Minibinder mutations against cardiotrophin-like cytokine factor 1

The target is cardiotrophin-like cytokine factor 1 from Neopterygii.

Target sequence: MDPSHNLASERSSIESTYELTKYLEYQLKEIKDVYLTYLGPPFNEKDFSPPRPNSTALTLPSAATRLELWHGLENQARLAQNQRAYSILLAAVRELARSTLCPSLKTSLLHFCTGLDGLLGSISALMNSLGYSSPAQAAAGESLLAARPTMNDFARKVEGFWILRELQSWLWRSAKDFNRLKKRLR

Starting binder sequence: SNDPDPAYPLEYLIKVLPFFLVYFAKFLRRKGKSPEEIDEAVNEIKASDDTLVAKLELIFRLM

Every structure and binding effect described here is computed, not measured.

Step 1. In terms of predicted binding, Glu57Asp/Phe60Tyr/Met63Ile makes the binder far inferior to the parent sequence, here the starting design. Originally, Glu57 in binder helix 3 hydrogen-bonds to the target backbone at Asp153 and Phe154, Phe60 nestles among target Pro42, Phe43, Phe154 and Lys157, and terminal Met63 touches target Pro41 and Pro42. The variant cannot be placed reliably on the target, so no single mutation can be blamed.

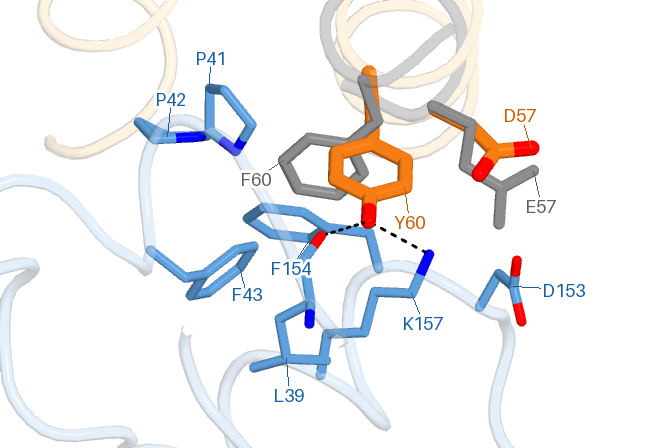
Phe60Tyr and Glu57Asp near target Phe43, Asp153, Phe154 and Lys157, with old side chains gray, new ones orange and target residues blue. Here and below, any dashes link polar atoms that lie close in one sampled model; the discussion ignores those that don't recur across predictions.

Step 2. With Ala7Tyr in place, the target is predicted to be engaged better than by the parent sequence. In the binder's opening loop, alanine offers only a backbone hydrogen bond to target Ser55. Tyrosine spreads over a target patch that includes Pro149, Met151 and Ala155, and hydrogen-bonds to Arg148. Reaching this patch probably explains the gain, and the mutation is kept.

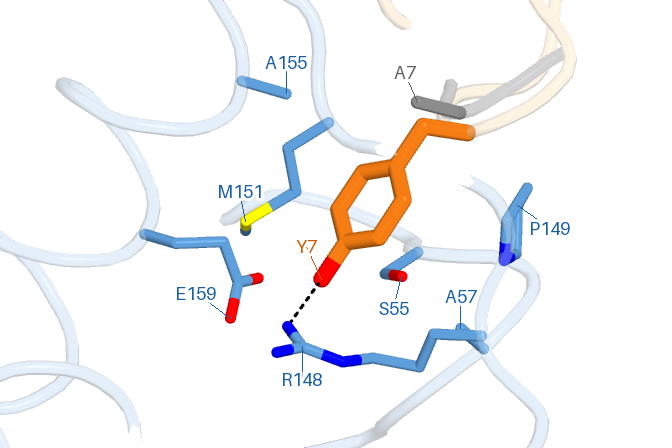
Ala7Tyr with target Ser55, Arg148, Pro149, Met151 and Ala155.

Step 3. Introduce Leu13Phe/Glu57Asp and the result is a steep decline in predicted binding. Binder position 13, in helix 1, touches target Phe154 with either side chain. Aspartate at binder position 57, a methylene shorter than glutamate, loses the hydrogen bonds to the target backbone at Asp153 and Phe154. Insufficient reach is a plausible cause, although the bulkier Phe13 may contribute.

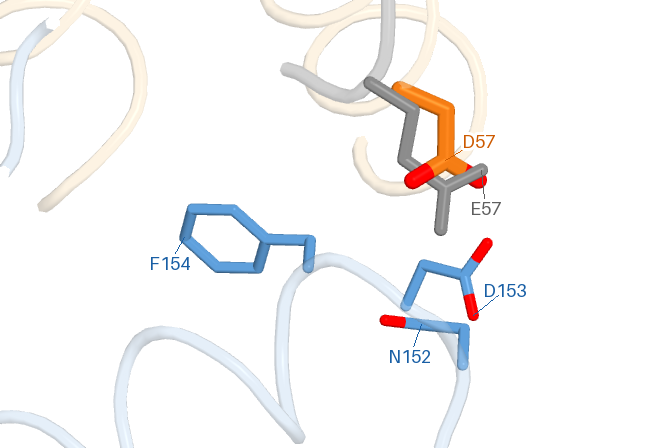
Glu57Asp with target Asn152, Asp153 and Phe154.

Step 4. Once Tyr8Thr/Phe60Val is made, the modelled interaction with the target is undermined. The binder's loop residue Tyr8 lies against target Pro53, Ser55, Phe154 and Ala155, whereas threonine finds no lasting partner. Binder Val60 retains only target Phe154 from the pocket that phenylalanine fills. Both mutations give up nonpolar contact, and either could account for the loss.

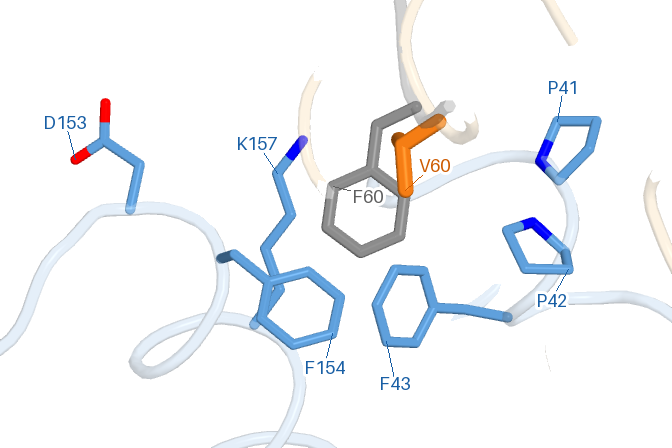
Phe60Val with target Pro42, Phe43, Phe154 and Lys157.

Step 5. The Val16Met variant looks, in the prediction, like a better binder than the parent sequence. From helix 1, valine touches target Pro51 and Phe154; the longer, flexible methionine keeps both and reaches Pro50 too. Fuller coverage of this nonpolar surface seems to outweigh contacts lost by binder Tyr12 and Lys15. Met16 is carried forward.

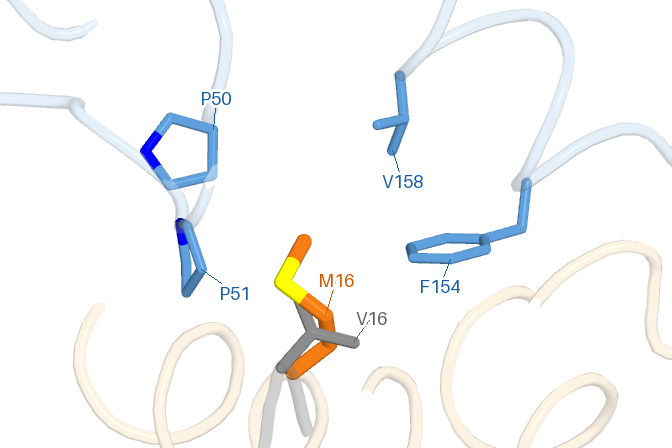
Val16Met with target Pro50, Pro51 and Phe154.

Step 6. For binding the target, Met16Tyr/Leu56Phe is predicted to be greatly inferior to the parent sequence. Binder Met16 and Leu56 converge on target Phe154 from helices 1 and 3. Rigid rings may overcrowd that space, but the variant yields no trustworthy bound structure against which to check this idea.

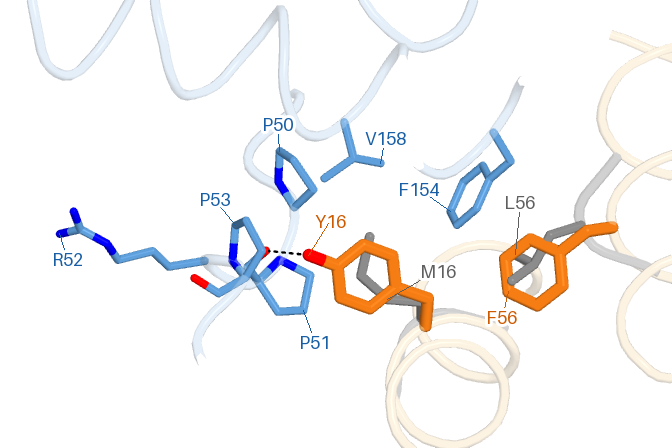
Met16Tyr and Leu56Phe with target Pro50, Pro51 and Phe154.

Step 7. With Tyr23Gln/Phe60Met in place, computed engagement of the target is better than with the parent sequence. In binder helix 1, Gln23 retains tyrosine's contacts with target Pro42, Glu45 and Phe48 and still hydrogen-bonds to Asp47. Binder Met60 exchanges target Pro42 for Asp153 while staying against Phe43, Phe154 and Lys157. Its flexibility may suit the pocket, but neither mutation is tested alone. Both are kept.

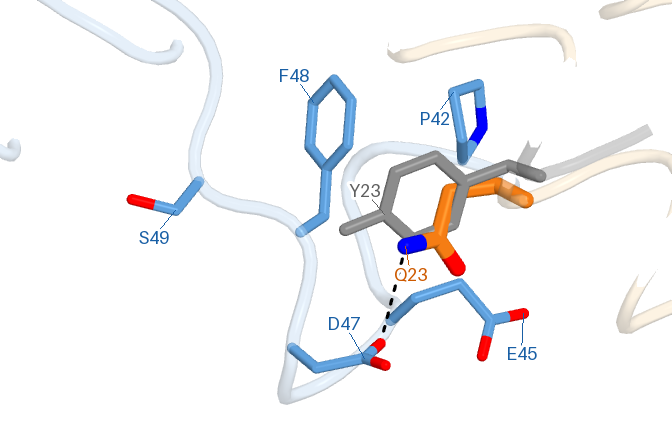
Tyr23Gln with target Pro42, Glu45, Asp47 and Phe48.

Step 8. Introduce Lys26Arg and predicted binding declines. Either side chain at this helix 1 position forms a salt bridge with target Asp47. Arginine also presses against that aspartate, while binder Gln23 loses its hydrogen bond to it. In this setting, the larger guanidinium group may compete with its neighbor for the same partner.

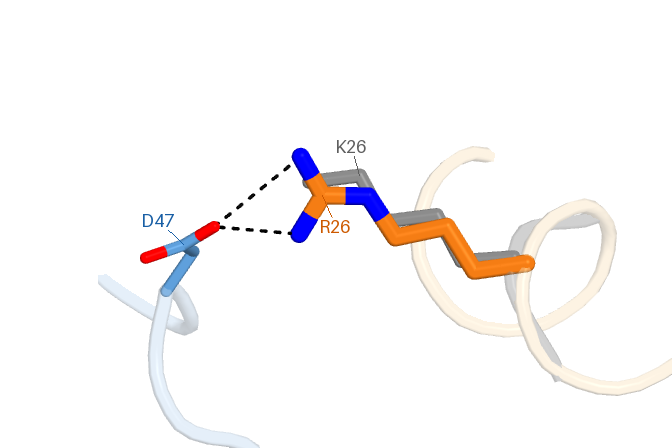
Lys26Arg with target Asp47.

Step 9. Once Leu10Arg/Gln23Tyr is made, the predicted interaction stays much as in the parent sequence. Binder position 10, in helix 1, has no persistent target contact either way. Binder Tyr23 covers the same target residues as glutamine and hydrogen-bonds to the backbone of target Asp47, while binder Lys26 loses its salt bridge and binder Phe19 gains target Phe48. These changes may cancel, and neither mutation is adopted.

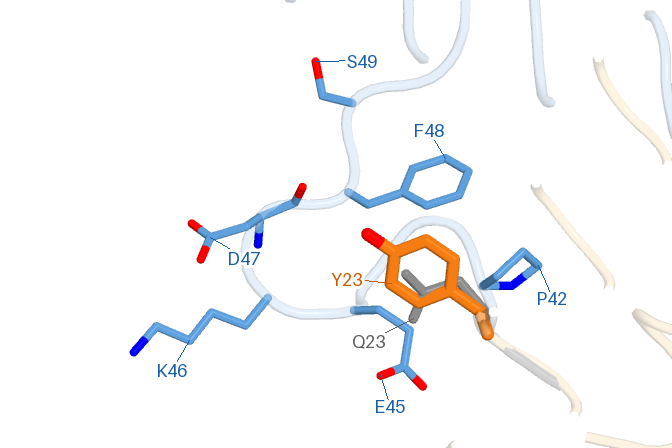
Gln23Tyr with target Pro42, Glu45, Asp47 and Phe48.

Step 10. The Lys26Thr variant is modelled as a worse binder than the parent sequence. Short, uncharged threonine cannot reproduce lysine's salt bridge with target Asp47 and drops out of the interface. No new contact appears in compensation, which probably explains why losing the bridge is costly here.

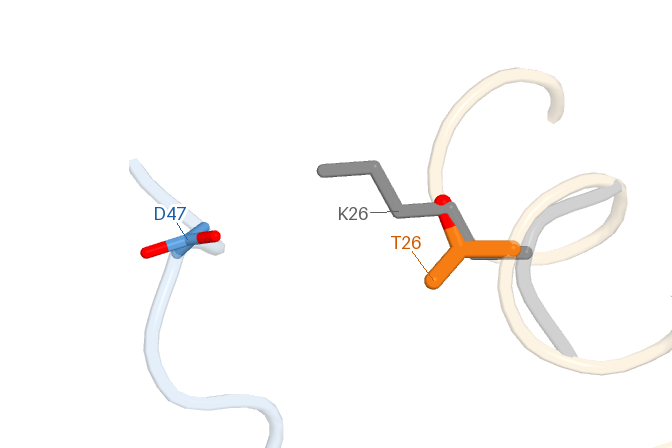
Lys26Thr with target Asp47.

Step 11. In terms of expected binding, Tyr12Gln/Glu57Phe leaves the binder far inferior to the parent sequence. Tyr12, in binder helix 1, lies along target Pro51, Arg52, Pro53 and Val158 and hydrogen-bonds to the Pro51 backbone; glutamine keeps only Pro53. Binder Phe57 still touches target Phe154 but cannot make glutamate's hydrogen bonds. Likely anchors on both helices are thus removed together.

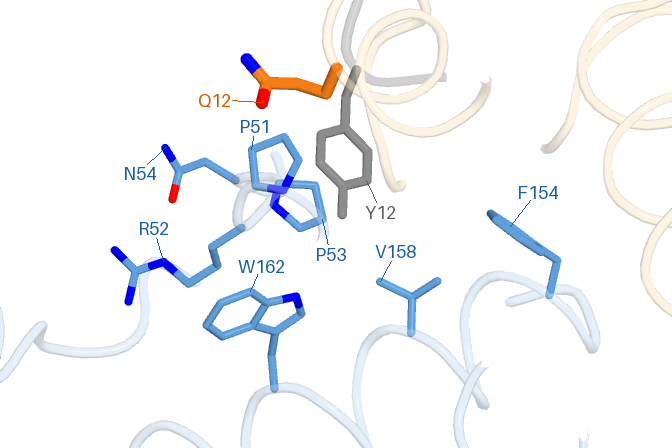
Tyr12Gln with target Pro51, Arg52, Pro53 and Val158.

Step 12. With Tyr7Asn in place, the target is predicted to be engaged about as well as by the parent sequence. Asparagine gives up hydrogen bonds to target Arg148 and Glu159 but still touches Met151 and Ala155, and binder Asp5 gains a hydrogen bond to target Asn152. An aromatic ring therefore seems dispensable here, although the parent sequence retains Tyr7.

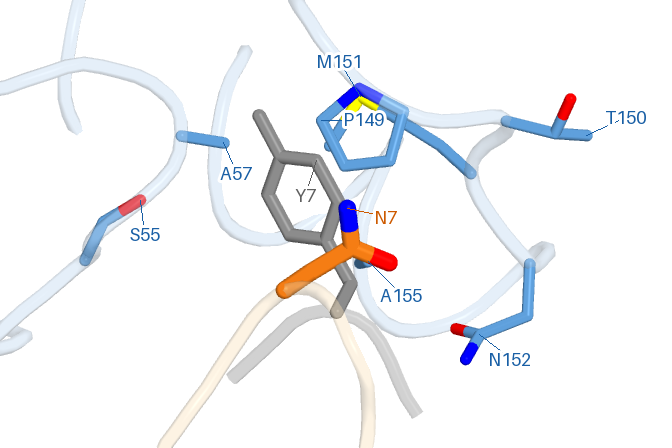
Tyr7Asn with target Pro149, Met151, Asn152 and Ala155.

Step 13. Introduce Tyr12Asn and what follows is a large decline in computed binding. Asparagine settles against target Pro53 and Asn54, hydrogen-bonding to the latter's backbone, but loses Pro51, Arg52 and Val158. Binder Tyr7 and Gln23 also shed contacts. This lone mutation suggests that new polar bonds cannot replace the reach and broad face of tyrosine.

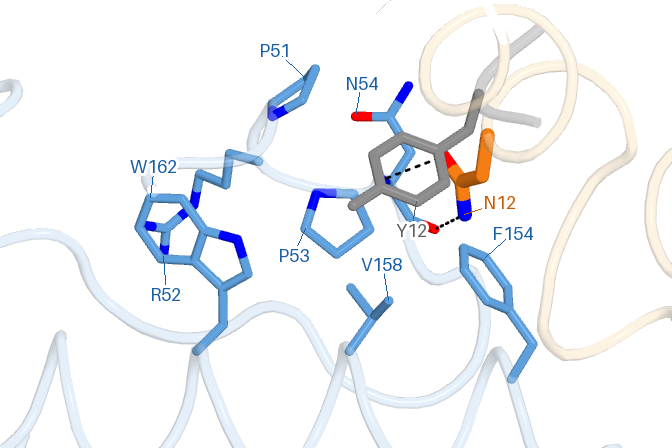
Tyr12Asn with target Pro51, Arg52, Pro53, Asn54 and Val158.

Step 14. Once Phe19Ile/Gln23Phe/Lys26Arg is made, the predicted interaction is strengthened. Along binder helix 1, Ile19 trades target Ser49 and Pro50 for Phe48 while keeping Pro51. Binder Phe23 rests on target Pro42, Glu45, Asp47 and Phe48, and binder Arg26 forms salt bridges with both Glu45 and Asp47. Arginine, unfavorable in step 8, may fit now that its neighbor needs no hydrogen bond to Asp47, though the individual contributions are unresolved. All three mutations are kept.

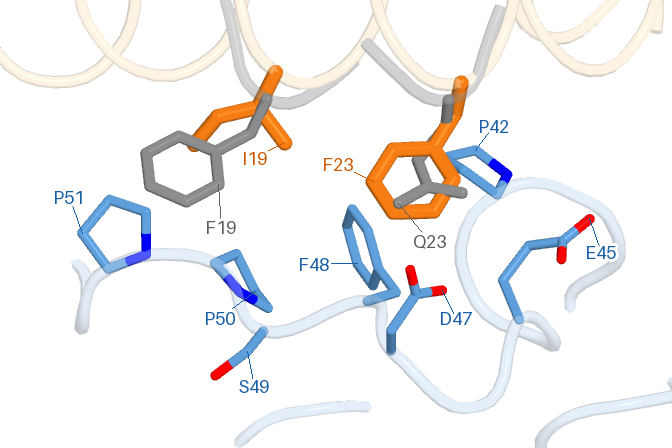
Gln23Phe and Phe19Ile with target Pro42, Glu45, Asp47, Phe48 and Pro51.

Step 15. The Met60Gln variant looks, by computation, like a much worse binder than the parent sequence. Glutamine hydrogen-bonds to target Lys157 and the backbone of Leu39 and Pro41, but abandons methionine's contacts with target Asp153 and Phe154. The side chains are similar in size, so the penalty probably reflects lost packing and the cost of stripping water from an amide.

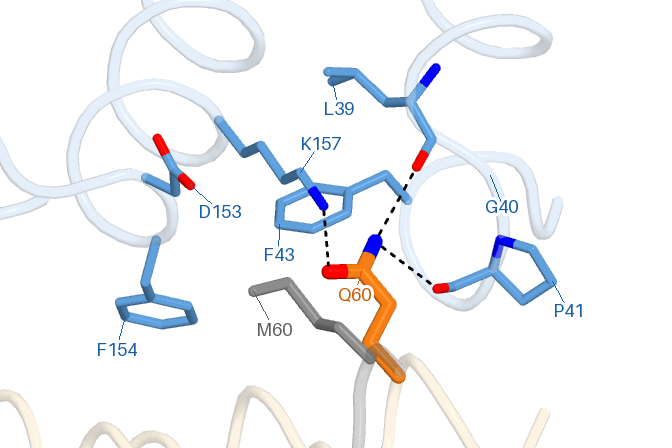
Met60Gln with target Leu39, Pro41, Phe43, Phe154 and Lys157.

Step 16. As to binding the target, Phe20Ser is expected to make the binder far inferior to the parent sequence. Phe20 projects from binder helix 1 into a cluster formed by target Pro42, Phe43, Phe48 and Phe154. Small, polar serine holds none of these, presumably leaving a cavity in the hydrophobic center of the interface.

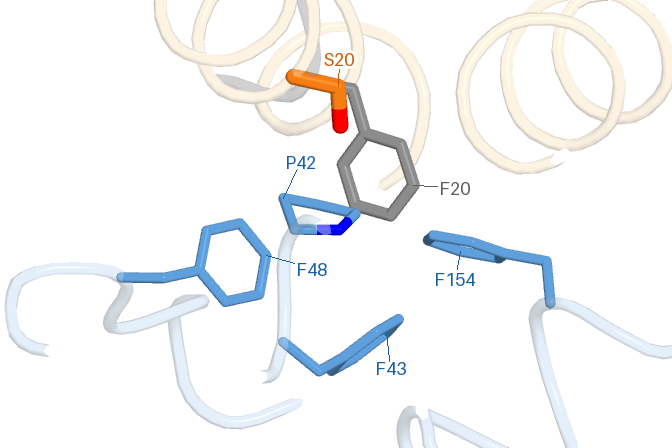
Phe20Ser with target Pro42, Phe43, Phe48 and Phe154.

Step 17. With Tyr8Phe/Pro18Ala in place, modelled engagement of the target roughly matches that of the parent sequence. Binder Phe8 loses the hydrogen bond to the target's Ala155 backbone but preserves the ring's packing, suggesting that the hydroxyl matters little. Binder position 18, in helix 1, stays off the target. Neither mutation is retained.

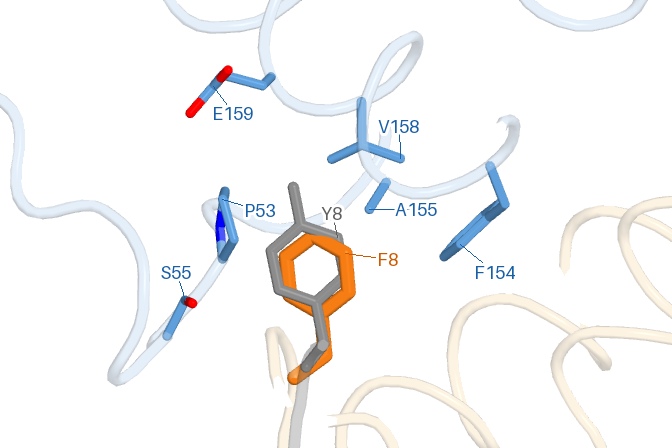
Tyr8Phe with target Pro53, Ser55, Phe154, Ala155 and Val158.

Step 18. Introduce Asp5Asn/Phe20Met/Val53Ala and the prediction is a decline in binding. In the binder's opening loop, Asn5 loses a backbone hydrogen bond to target Asn152, a residue that Ala53 in binder helix 3 now only grazes. Binder Met20 keeps target Pro42, Phe48 and Phe154 but misses Phe43. Methionine appears to replace the ring in part, although any of these losses could contribute.

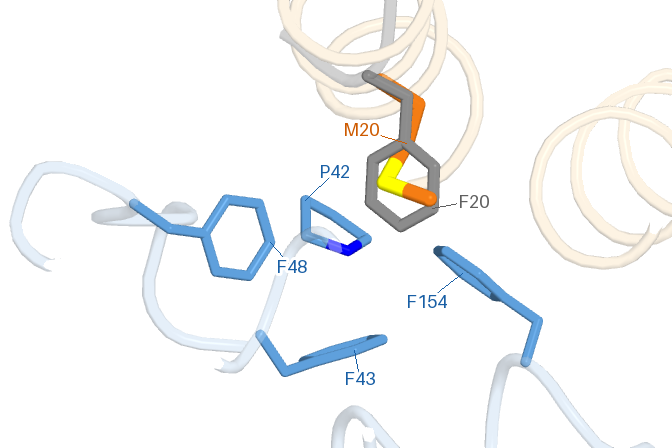
Phe20Met with target Pro42, Phe43, Phe48 and Phe154.

The best design is that of step 14, which carries Ala7Tyr/Val16Met/Phe19Ile/Tyr23Phe/Lys26Arg/Phe60Met relative to the start. It is predicted to bind far better than the starting design, with a confidently modelled interface.

Final binder sequence: SNDPDPYYPLEYLIKMLPIFLVFFARFLRRKGKSPEEIDEAVNEIKASDDTLVAKLELIMRLM

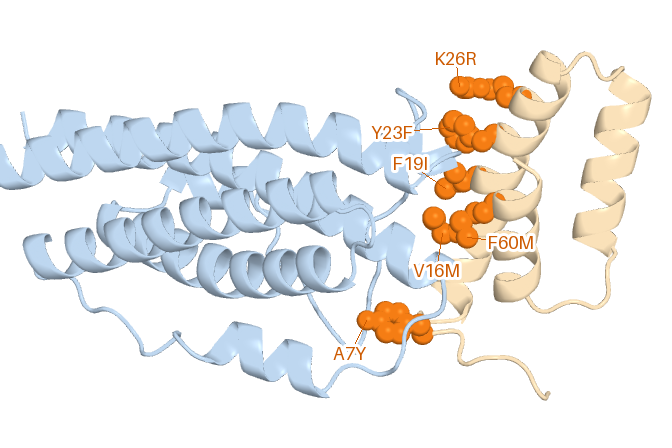
The final complex, with the target pale blue, the binder pale orange and side chains that differ from the start shown as orange spheres.

The predictions favor a binder that surrounds target Phe154 and the neighboring prolines and phenylalanines with nonpolar side chains. The clearest preferences on the binder are tyrosine at position 12, phenylalanine at 20 and a sizeable hydrophobic residue, such as methionine, at 60. Methionine is preferred to valine at 16. Evidence from combined mutations also supports an aromatic ring at 8 and glutamate at 57, long enough to hydrogen-bond to the target backbone.

At the rim, the predictions favor a positive charge at binder position 26, facing target Glu45 and Asp47: lysine when the binder has Gln23, or arginine together with Ile19 and Phe23. Binder position 7 accepts tyrosine or asparagine, both of which reach target Met151 and Ala155. The predictions argue against small polar residues at binder positions 12 and 20, glutamine at 60 and threonine at 26. Less certainly, they disfavor shortening Glu57 or placing aromatic rings at 16 and 56 together.